# Side-chain substitutions in a minibinder against IS66 TnpB

The starting design is an 89-residue minibinder that sits with its first helix, first strand and nearby loops against TnpB, an IS66 family insertion sequence accessory protein from Pseudomonadota.

Target: MIGPGTGVRVYLACGVTDMRKGISGLAMLAQTVLRQKPASGAVFAFRGRRGDRLKLLYWDGQGFCLYYKILERGRFPWPSAADGAARLTSAQLAMLWEGIDWRRPNWGAPPTRAG

Starting binder: MTKEQEEVYKKIDEVEEELDIFDELKGRKGIHGLSIIPFEKDGEPYIRLKLSYESRKSSGSLTREYPLSELLNKEVLEEFFKEYKKLKS

Here is the predicted structure of the unmutated complex.
């Protein structure tokens, strides 16, 4: 399973994050921008300027984990910087990870079989 | 998290940026991960570092354990990241 389990709190840093930041820099952003303790068990999500890079930071109980996904095409759906922070459910995080528009639940949903 | 652990995390970030590890991977779709797990061995603080990748065609990982104090030396970290880059070549 990639990423944390079901029911975890997810915080998204709206706008642009400098994708050169690693664990230390992203943990600082979780604390200063998202106002959350980095080792709290929550997942923190960040997207770069081009929109094709996503970083997830979380503490798994033993250590920090950083996941980095790079899209070949397209961009991750992301709120504007004016929102500051957004909170996602685990289902919304899964949609984001798969490139589905988590802000509109039926966008890109798999089709049921057409009769 | 101790003060020494915080310094080590900063050193890891510095080396990762200097070597451009994730930017050199930007042409490869898939998932890349870094985990940093503190533990104790014979009464001494250690860190287990793991870099991994996963794609449709292949996957791989490199894991090494270091005394915490050794990771304050950038050369140790540089060698670890350079070894990881060779796995992906």
């Amino acid at each position: 399973m990639i990423g944390p389990g079901t029911g975890v709190r997810v915080y998204l840093a709206c706008g642009v994050t400098d994708m050169r930041k690693g664990i230390s820099g992203l943990a600082m952003l979780a604390q200063t921008v998202l106002r959350q303790k980095p080792a709290s068990g929550a997942v923190f999500a960040f997207r770069g300027r081009r929109g094709d890079r996503l970083k997830l930071l979380y503490w798994d109980g033993q250590g920090f984990c950083l996941y980095y996904k790079i899209l070949e095409r397209g961009r991750f759906p992301w709120p504007s910087a004016a929102d500051g922070a957004a909170r996602l459910t685990s289902a919304q995080l899964a949609m984001l990870w798969e490139g589905i528009d988590w802000r509109r639940p039926n966008w890109g949903a798999p089709p049921t079989r057409a009769g | 998290m101790t003060k020494e652990q915080e310094e080590v995390y900063k050193k890891i970030d510095e080396v990762e940026e200097e070597l451009d590890i994730f930017d050199e991977l930007k042409g490869r779709k898939g998932i890349h991960g870094l985990s940093i797990i503190p533990f104790e061995k014979d009464g001494e603080p250690y860190i287990r570092l793991k870099l991994s990748y996963e794609s449709r065609k292949s996957s791989g990982s490199l894991t090494r354990e270091y005394p915490l104090s050794e990771l304050l030396n950038k050369e140790v970290l540089e060698e670890f990241f350079k070894e990881y880059k060779k796995l992906k070549s």

Target residues are always labelled as such; all others belong to the binder. Glu17, in the helix, forms a salt bridge with target Arg20, and Pro38, in the strand, rests on target Gly63. In the loops, Met1 meets target Phe64, Phe22 lies against target Tyr68, Asp23 pairs with target Arg53, and Lys29 touches target Glu72.

All structures here are computed, and outcomes are judged from their modelled interfaces rather than measured. Each trial alters the running best, and its substitutions carry forward only if predicted affinity increases.

## Trial 1: Phe22Leu and Leu34Trp

With leucine in place of Phe22 and tryptophan in place of Leu34, predicted affinity is lower. Phe22 originally lies on target Tyr68, and Leu34 grazes target Leu66. The variant cannot be placed reliably, so its contacts offer no explanation.

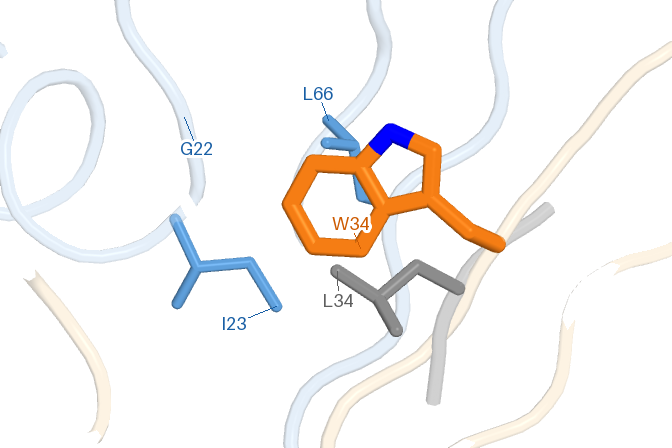
Leu34Trp overlaid on the earlier pose, with the old side chain gray, the new one orange, and target Gly22, Ile23 and Leu66 blue. The close-ups each come from a single predicted structure, whose polar contacts are dashed; the text follows the consensus of the predictions, so the two can differ.

## Trial 2: Glu17Asn and Ile37Arg

Asparagine in place of Glu17 and arginine in place of Ile37 increase predicted affinity. Ile37 has no stable partner, whereas Arg37 forms a salt bridge with target Asp60 and lies along target Gln62 and Gly63. Asn17 trades the salt bridge to target Arg20 for packing and a hydrogen bond to its backbone, and Ser35 gains contact with target Cys65. Either substitution could be responsible, and both enter the running best.

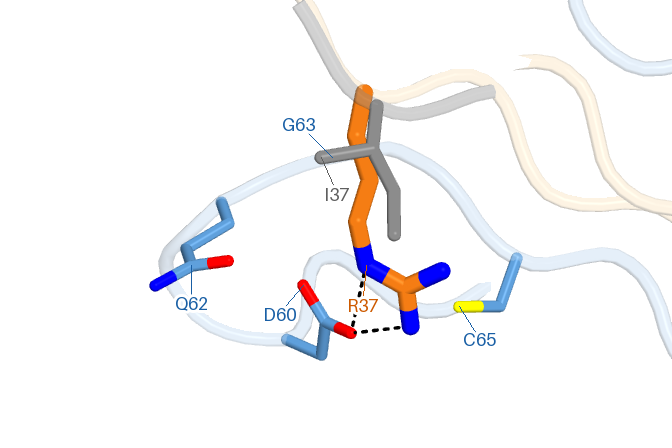
Ile37Arg beside target Asp60, Gln62, Gly63 and Cys65.

## Trial 3: Asp13Glu and Ser35Met

The variant with glutamate in place of Asp13 and methionine in place of Ser35 underperforms in silico. From the helix, Asp13 hydrogen-bonds to the backbone of target Ile23, Ser24 and Gly25. These begin a helix, where exposed amide groups welcome a carboxylate. Glu13, one carbon longer, loses those bonds; Met35 also leaves target Cys65, and the pose shifts.

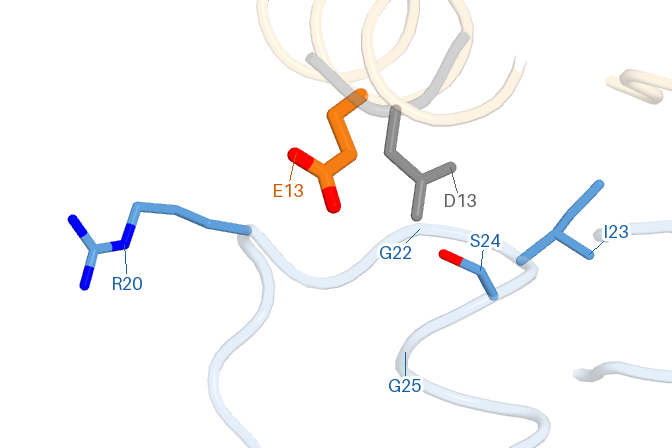
Asp13Glu near target Gly22, Ile23, Ser24 and Gly25.

## Trial 4: Asp13Arg and Lys29Ile

With arginine in place of Asp13 and isoleucine in place of Lys29, predicted affinity decreases. Ile29 still touches target Glu72, but Arg13 cannot accept the backbone hydrogen bonds, and the binder moves. Both replacements at position 13 suggest a preference for a short acidic side chain.

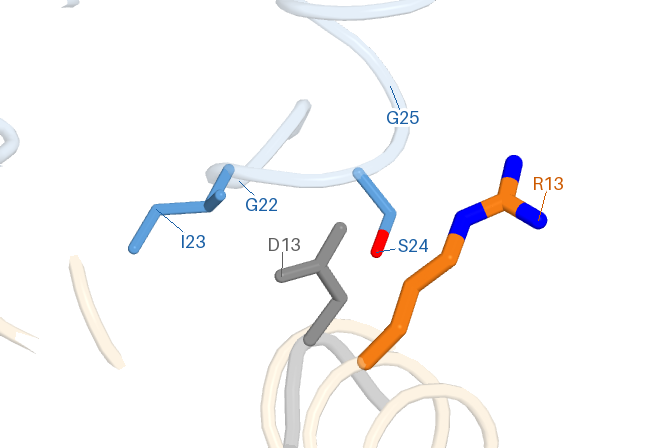
Asp13Arg near target Gly22, Ile23, Ser24 and Gly25.

## Trial 5: Asp23Asn and Arg37Gly

Asparagine in place of Asp23 and glycine in place of Arg37 lower predicted affinity. Asp23 by now only brushes target Arg53, so losing the bridge from Arg37 to target Asp60 seems the greater cost. New salt bridges, Glu16 to target Lys55 and Asp20 to target Arg53, apparently do not compensate.

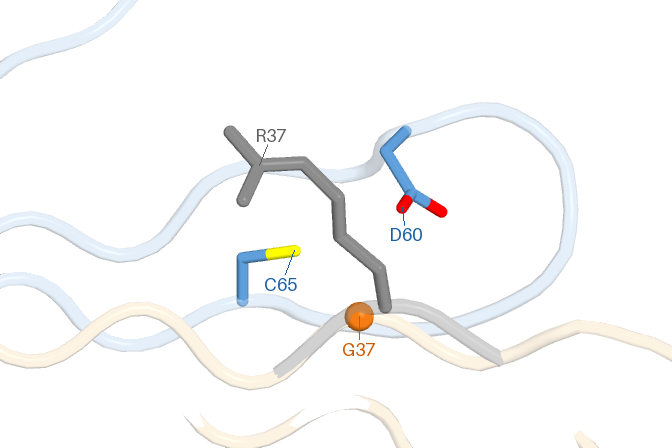
Arg37Gly near target Asp60 and Cys65, with the old binder overlaid on the new pose.

## Trial 6: Leu25Phe and Ile36Asn

Given phenylalanine in place of Leu25 and asparagine in place of Ile36, the binder underperforms in silico. Loop position 25 skims target Ile70 either way. Asn36 keeps the backbone pairing with target Phe64 but loses the packing on target Ile23, a nonpolar partner that probably suits isoleucine better.

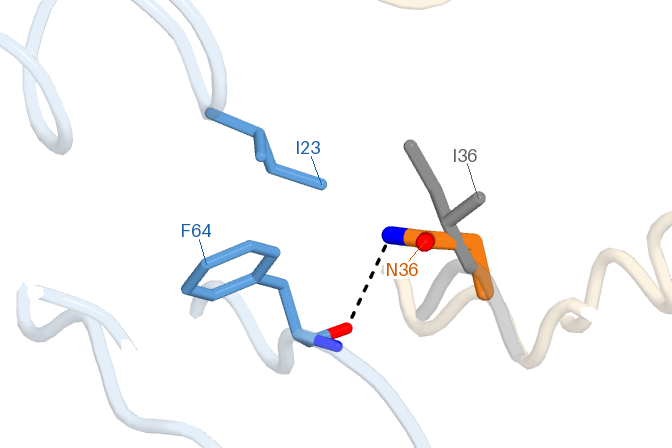
Ile36Asn beside target Ile23 and Phe64.

## Trial 7: Leu25Phe and His32Gln

With phenylalanine in place of Leu25 and glutamine in place of His32, predicted affinity is much higher. The contacts do not explain why: Phe25 has no lasting target contact, and Gln32, in the strand, makes the same backbone hydrogen bond to target Tyr68 as histidine. Both substitutions join the running best.

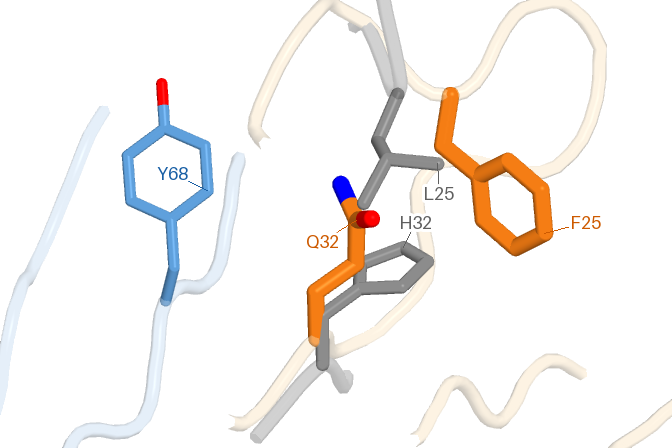
His32Gln and Leu25Phe with target Tyr68.

## Trial 8: Tyr9Met and Glu24Phe

Methionine in place of Tyr9 and phenylalanine in place of Glu24 leave predicted affinity essentially unchanged. In the helix, Met9 retains contact with target Phe64 and adds target Ile23, while loop position 24 gives up only faint contacts. The pose shifts, and gains and losses elsewhere may cancel. Neither substitution is kept.

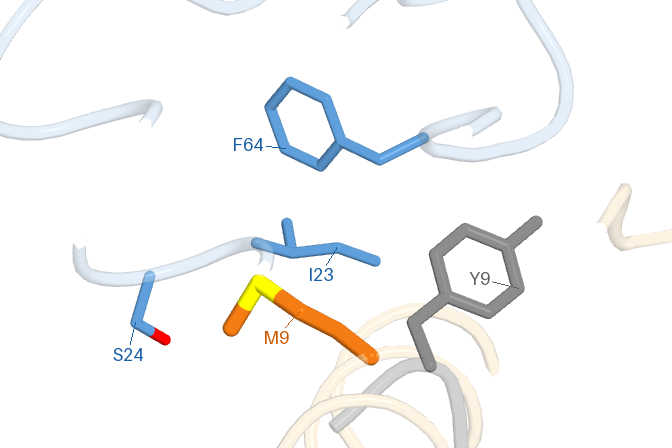
Tyr9Met near target Ile23, Ser24 and Phe64, with the old binder overlaid on the new pose.

## Trial 9: Phe22Leu and Glu54Thr

With leucine in place of Phe22 and threonine in place of Glu54, predicted affinity decreases sharply. Phe22 spans target Leu66 and Tyr68, but the smaller leucine reaches only the tyrosine. Glu54, in the second strand, hardly meets the target, making the lost ring the likelier cause.

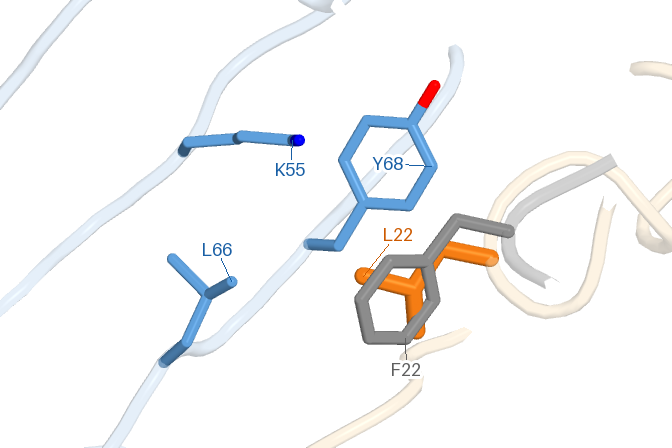
Phe22Leu beside target Lys55, Leu66 and Tyr68.

## Trial 10: Tyr9Gln and Gln32Trp

Glutamine in place of Tyr9 and tryptophan in place of Gln32 give much lower predicted affinity. Position 9 leaves target Phe64 for target Gly22 and Ile23. Trp32 keeps its backbone bond and adds packing on target Tyr68, so an extra contact does not guarantee improvement.

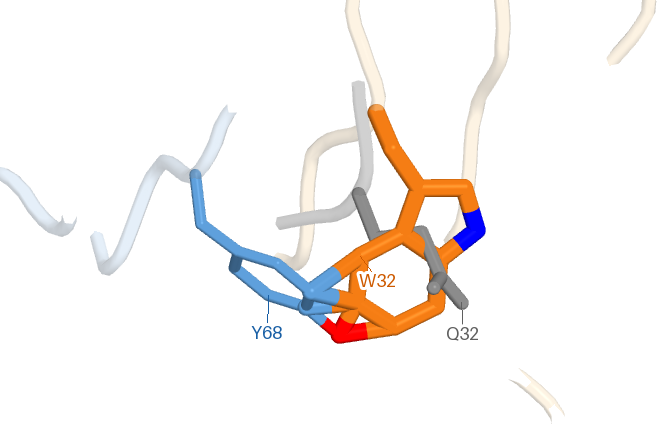
Gln32Trp beside target Tyr68.

## Trial 11: Phe22Ile and Gln32Val

A binder with isoleucine in place of Phe22 and valine in place of Gln32 underperforms greatly in silico. Like leucine, Ile22 misses target Leu66, again suggesting that the ring's reach matters. Val32 preserves the backbone bond, although neighbouring Ile31 loses target Lys69.

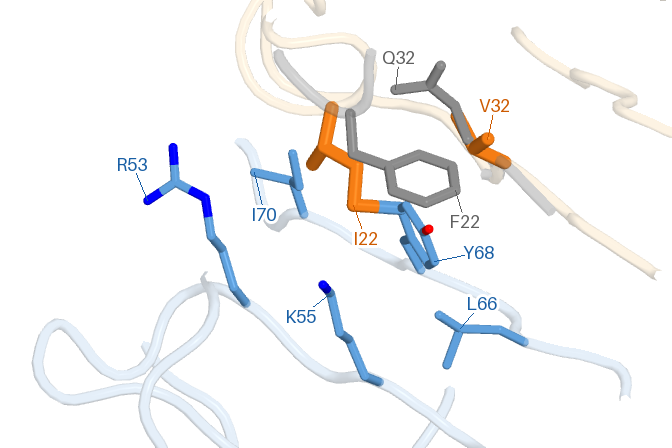
Phe22Ile and Gln32Val near target Leu66, Tyr68 and Ile70.

## Trial 12: Lys29Glu and Arg37Gly

With glutamate in place of Lys29 and glycine in place of Arg37, predicted affinity is lower. Glu29 loses contact with target Glu72, perhaps through charge repulsion, and glycine cannot bridge to target Asp60. In the shifted pose, Asp13 also loses its bonds to target Ser24 and Gly25.

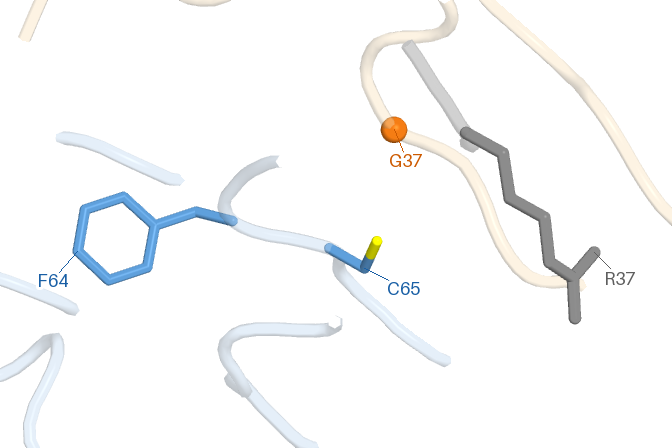
Arg37Gly near target Phe64 and Cys65, with the old binder overlaid on the new pose.

## Trial 13: Lys10Gln and Leu34Trp

Glutamine in place of Lys10 and tryptophan in place of Leu34 decrease predicted affinity steeply. Lys10 only grazes target Ser24, whereas Leu34 sits against target Ile23 and pairs with the backbone of target Leu66. Neither Trp34 variant yields a trustworthy pose, so the large ring may not fit.

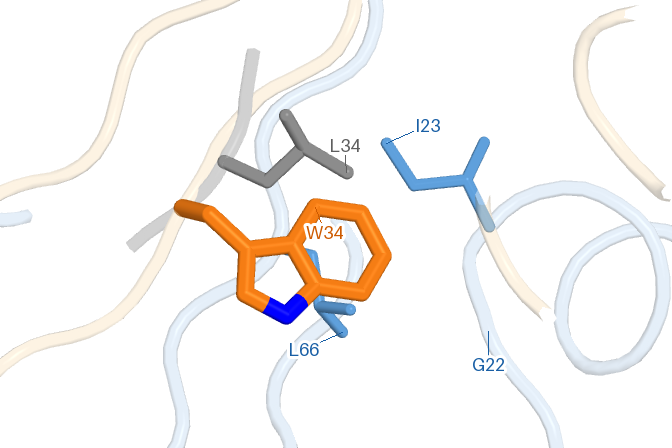
Leu34Trp overlaid on the earlier pose, near target Gly22, Ile23 and Leu66.

## Trial 14: Asn17Asp and Gly30Asp

With aspartate in place of both Asn17 and Gly30, predicted affinity is far lower. Despite its complementary charge, Asp17 retains little contact with target Arg20. The binder shifts, and Gln32 loses its bond to target Tyr68. The loop may need glycine's flexibility, though this trial cannot separate the substitutions.

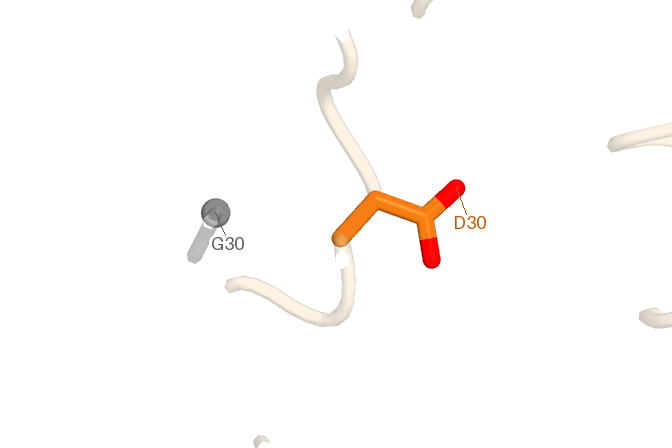
Gly30Asp with the old binder overlaid on the new pose and no target residue close enough to draw.

## Trial 15: Gln32His and Ser35His

Carrying histidine in place of both Gln32 and Ser35, the variant underperforms markedly in silico. His35 keeps target Cys65 and adds packing and a hydrogen bond with target Tyr67, while His32 retains its backbone bond. These contacts leave the loss unexplained, although His32 does undo part of trial 7.

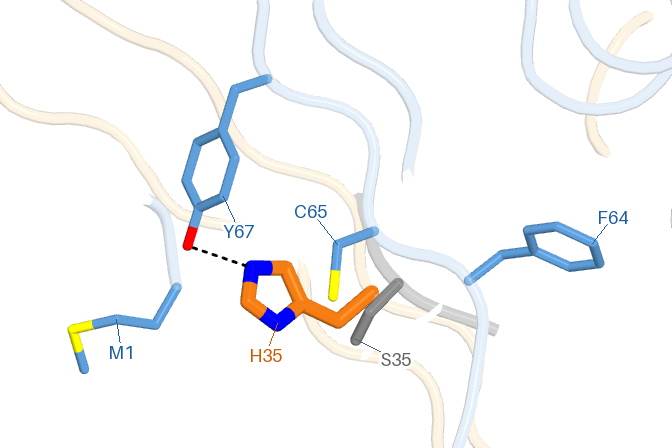
Ser35His near target Phe64, Cys65 and Tyr67.

## Trial 16: Tyr9Ser and Pro38Asn

Serine in place of Tyr9 and asparagine in place of Pro38 make predicted affinity much lower. Asn38 extends the backbone pairing to target Gln62, but little Ser9 loses target Phe64. Alongside the methionine and glutamine variants, this suggests that position 9 needs hydrophobic bulk.

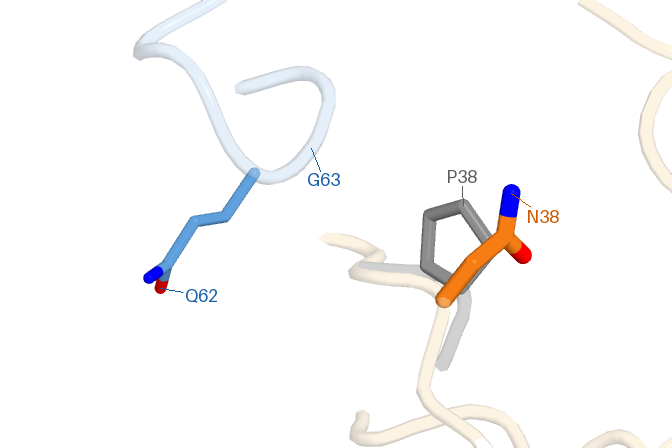
Pro38Asn beside target Gln62 and Gly63.

## Trial 17: Phe22Tyr and Ser35Asp

With tyrosine in place of Phe22 and aspartate in place of Ser35, predicted affinity decreases greatly. Tyr22 keeps target Tyr68 but exchanges target Leu66 for target Arg53 and Lys55, possibly because its hydroxyl favors polar surroundings. Asp35 only brushes target Cys65, and the pose changes.

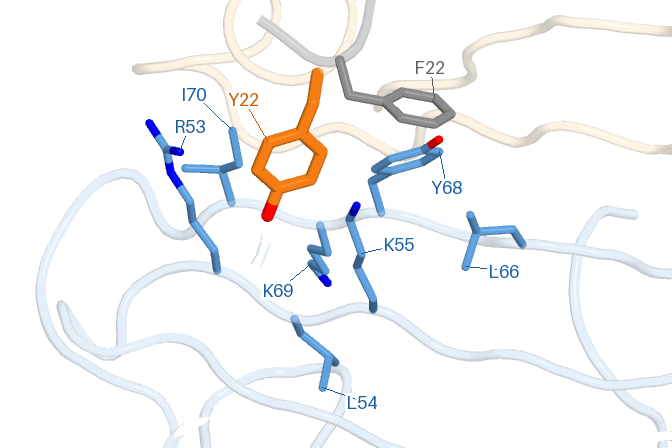
Phe22Tyr among target Arg53, Lys55, Leu66 and Tyr68.

## Trial 18: Lys29Val and Arg37Phe

Valine in place of Lys29 and phenylalanine in place of Arg37 lower predicted affinity. Val29 still meets target Glu72. Phe37 holds target Gln62 but cannot form the salt bridge, suggesting that bulk is no substitute for charge.

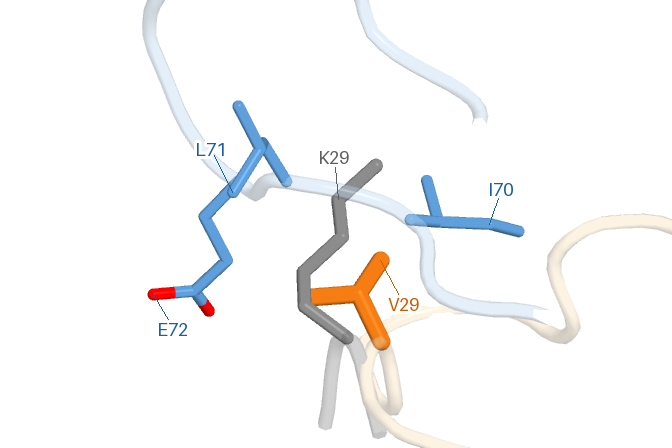
Lys29Val near target Ile70, Leu71 and Glu72.

## Trial 19: Lys29Arg and Gln32Arg

With arginine in place of both Lys29 and Gln32, the design underperforms in silico by a wide margin. Arg29 gains packing and a salt bridge to target Asp52, but approaches the positive target Arg53. Repulsion may contribute, as may Arg32, which now leans on target Tyr68.

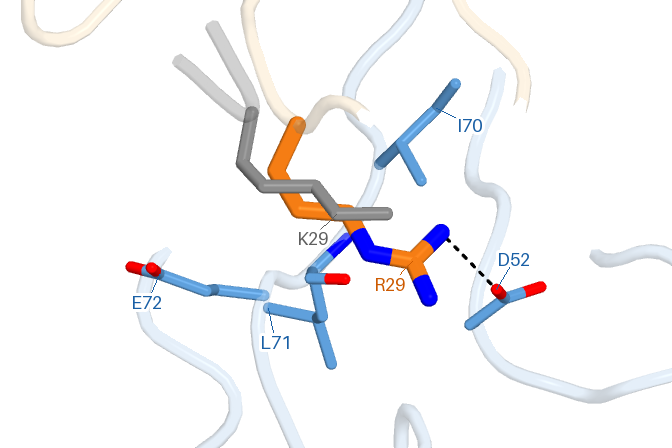
Lys29Arg near target Asp52, Ile70, Leu71 and Glu72.

## What this target wants from a binder

The overall best comes from trial 7 and carries Asn17, Phe25, Gln32 and Arg37. Its interface is confidently modelled, and its predicted affinity is far higher than the starting design's.

Final binder: MTKEQEEVYKKIDEVENELDIFDEFKGRKGIQGLSIRPFEKDGEPYIRLKLSYESRKSSGSLTREYPLSELLNKEVLEEFFKEYKKLKS

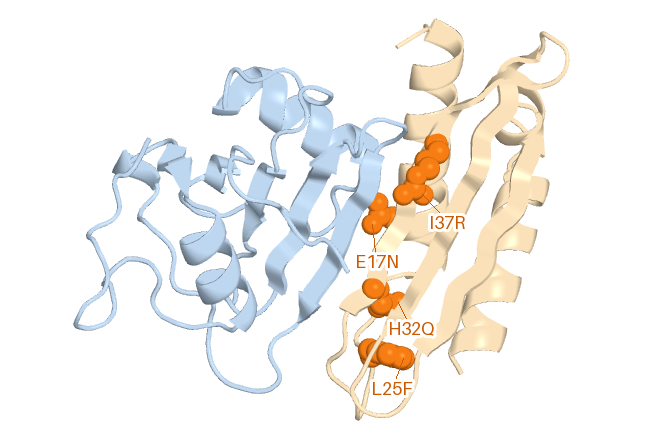
The final complex, with the target pale blue, the binder pale orange and the substituted side chains as orange spheres.

The predictions favor a strand whose positions 32, 34 and 36 pair with the backbone of target Tyr68, Leu66 and Phe64. Along it, they favor glutamine at 32, aliphatic side chains at 34 and 36 against target Ile23, a small serine at 35, and arginine at 37 for target Asp60.

Around the strand, they favor hydrophobic bulk at 9 against target Phe64, aspartate at 13 to cap the target helix, and phenylalanine at 22 across target Leu66 and Tyr68, with Asn17, Lys29 and Gly30 retained. They argue against tryptophan at 34, longer side chains at 13, aliphatic ones at 22, and loss of the charge at 37. Because substitutions come in pairs, each single-position preference remains an inference.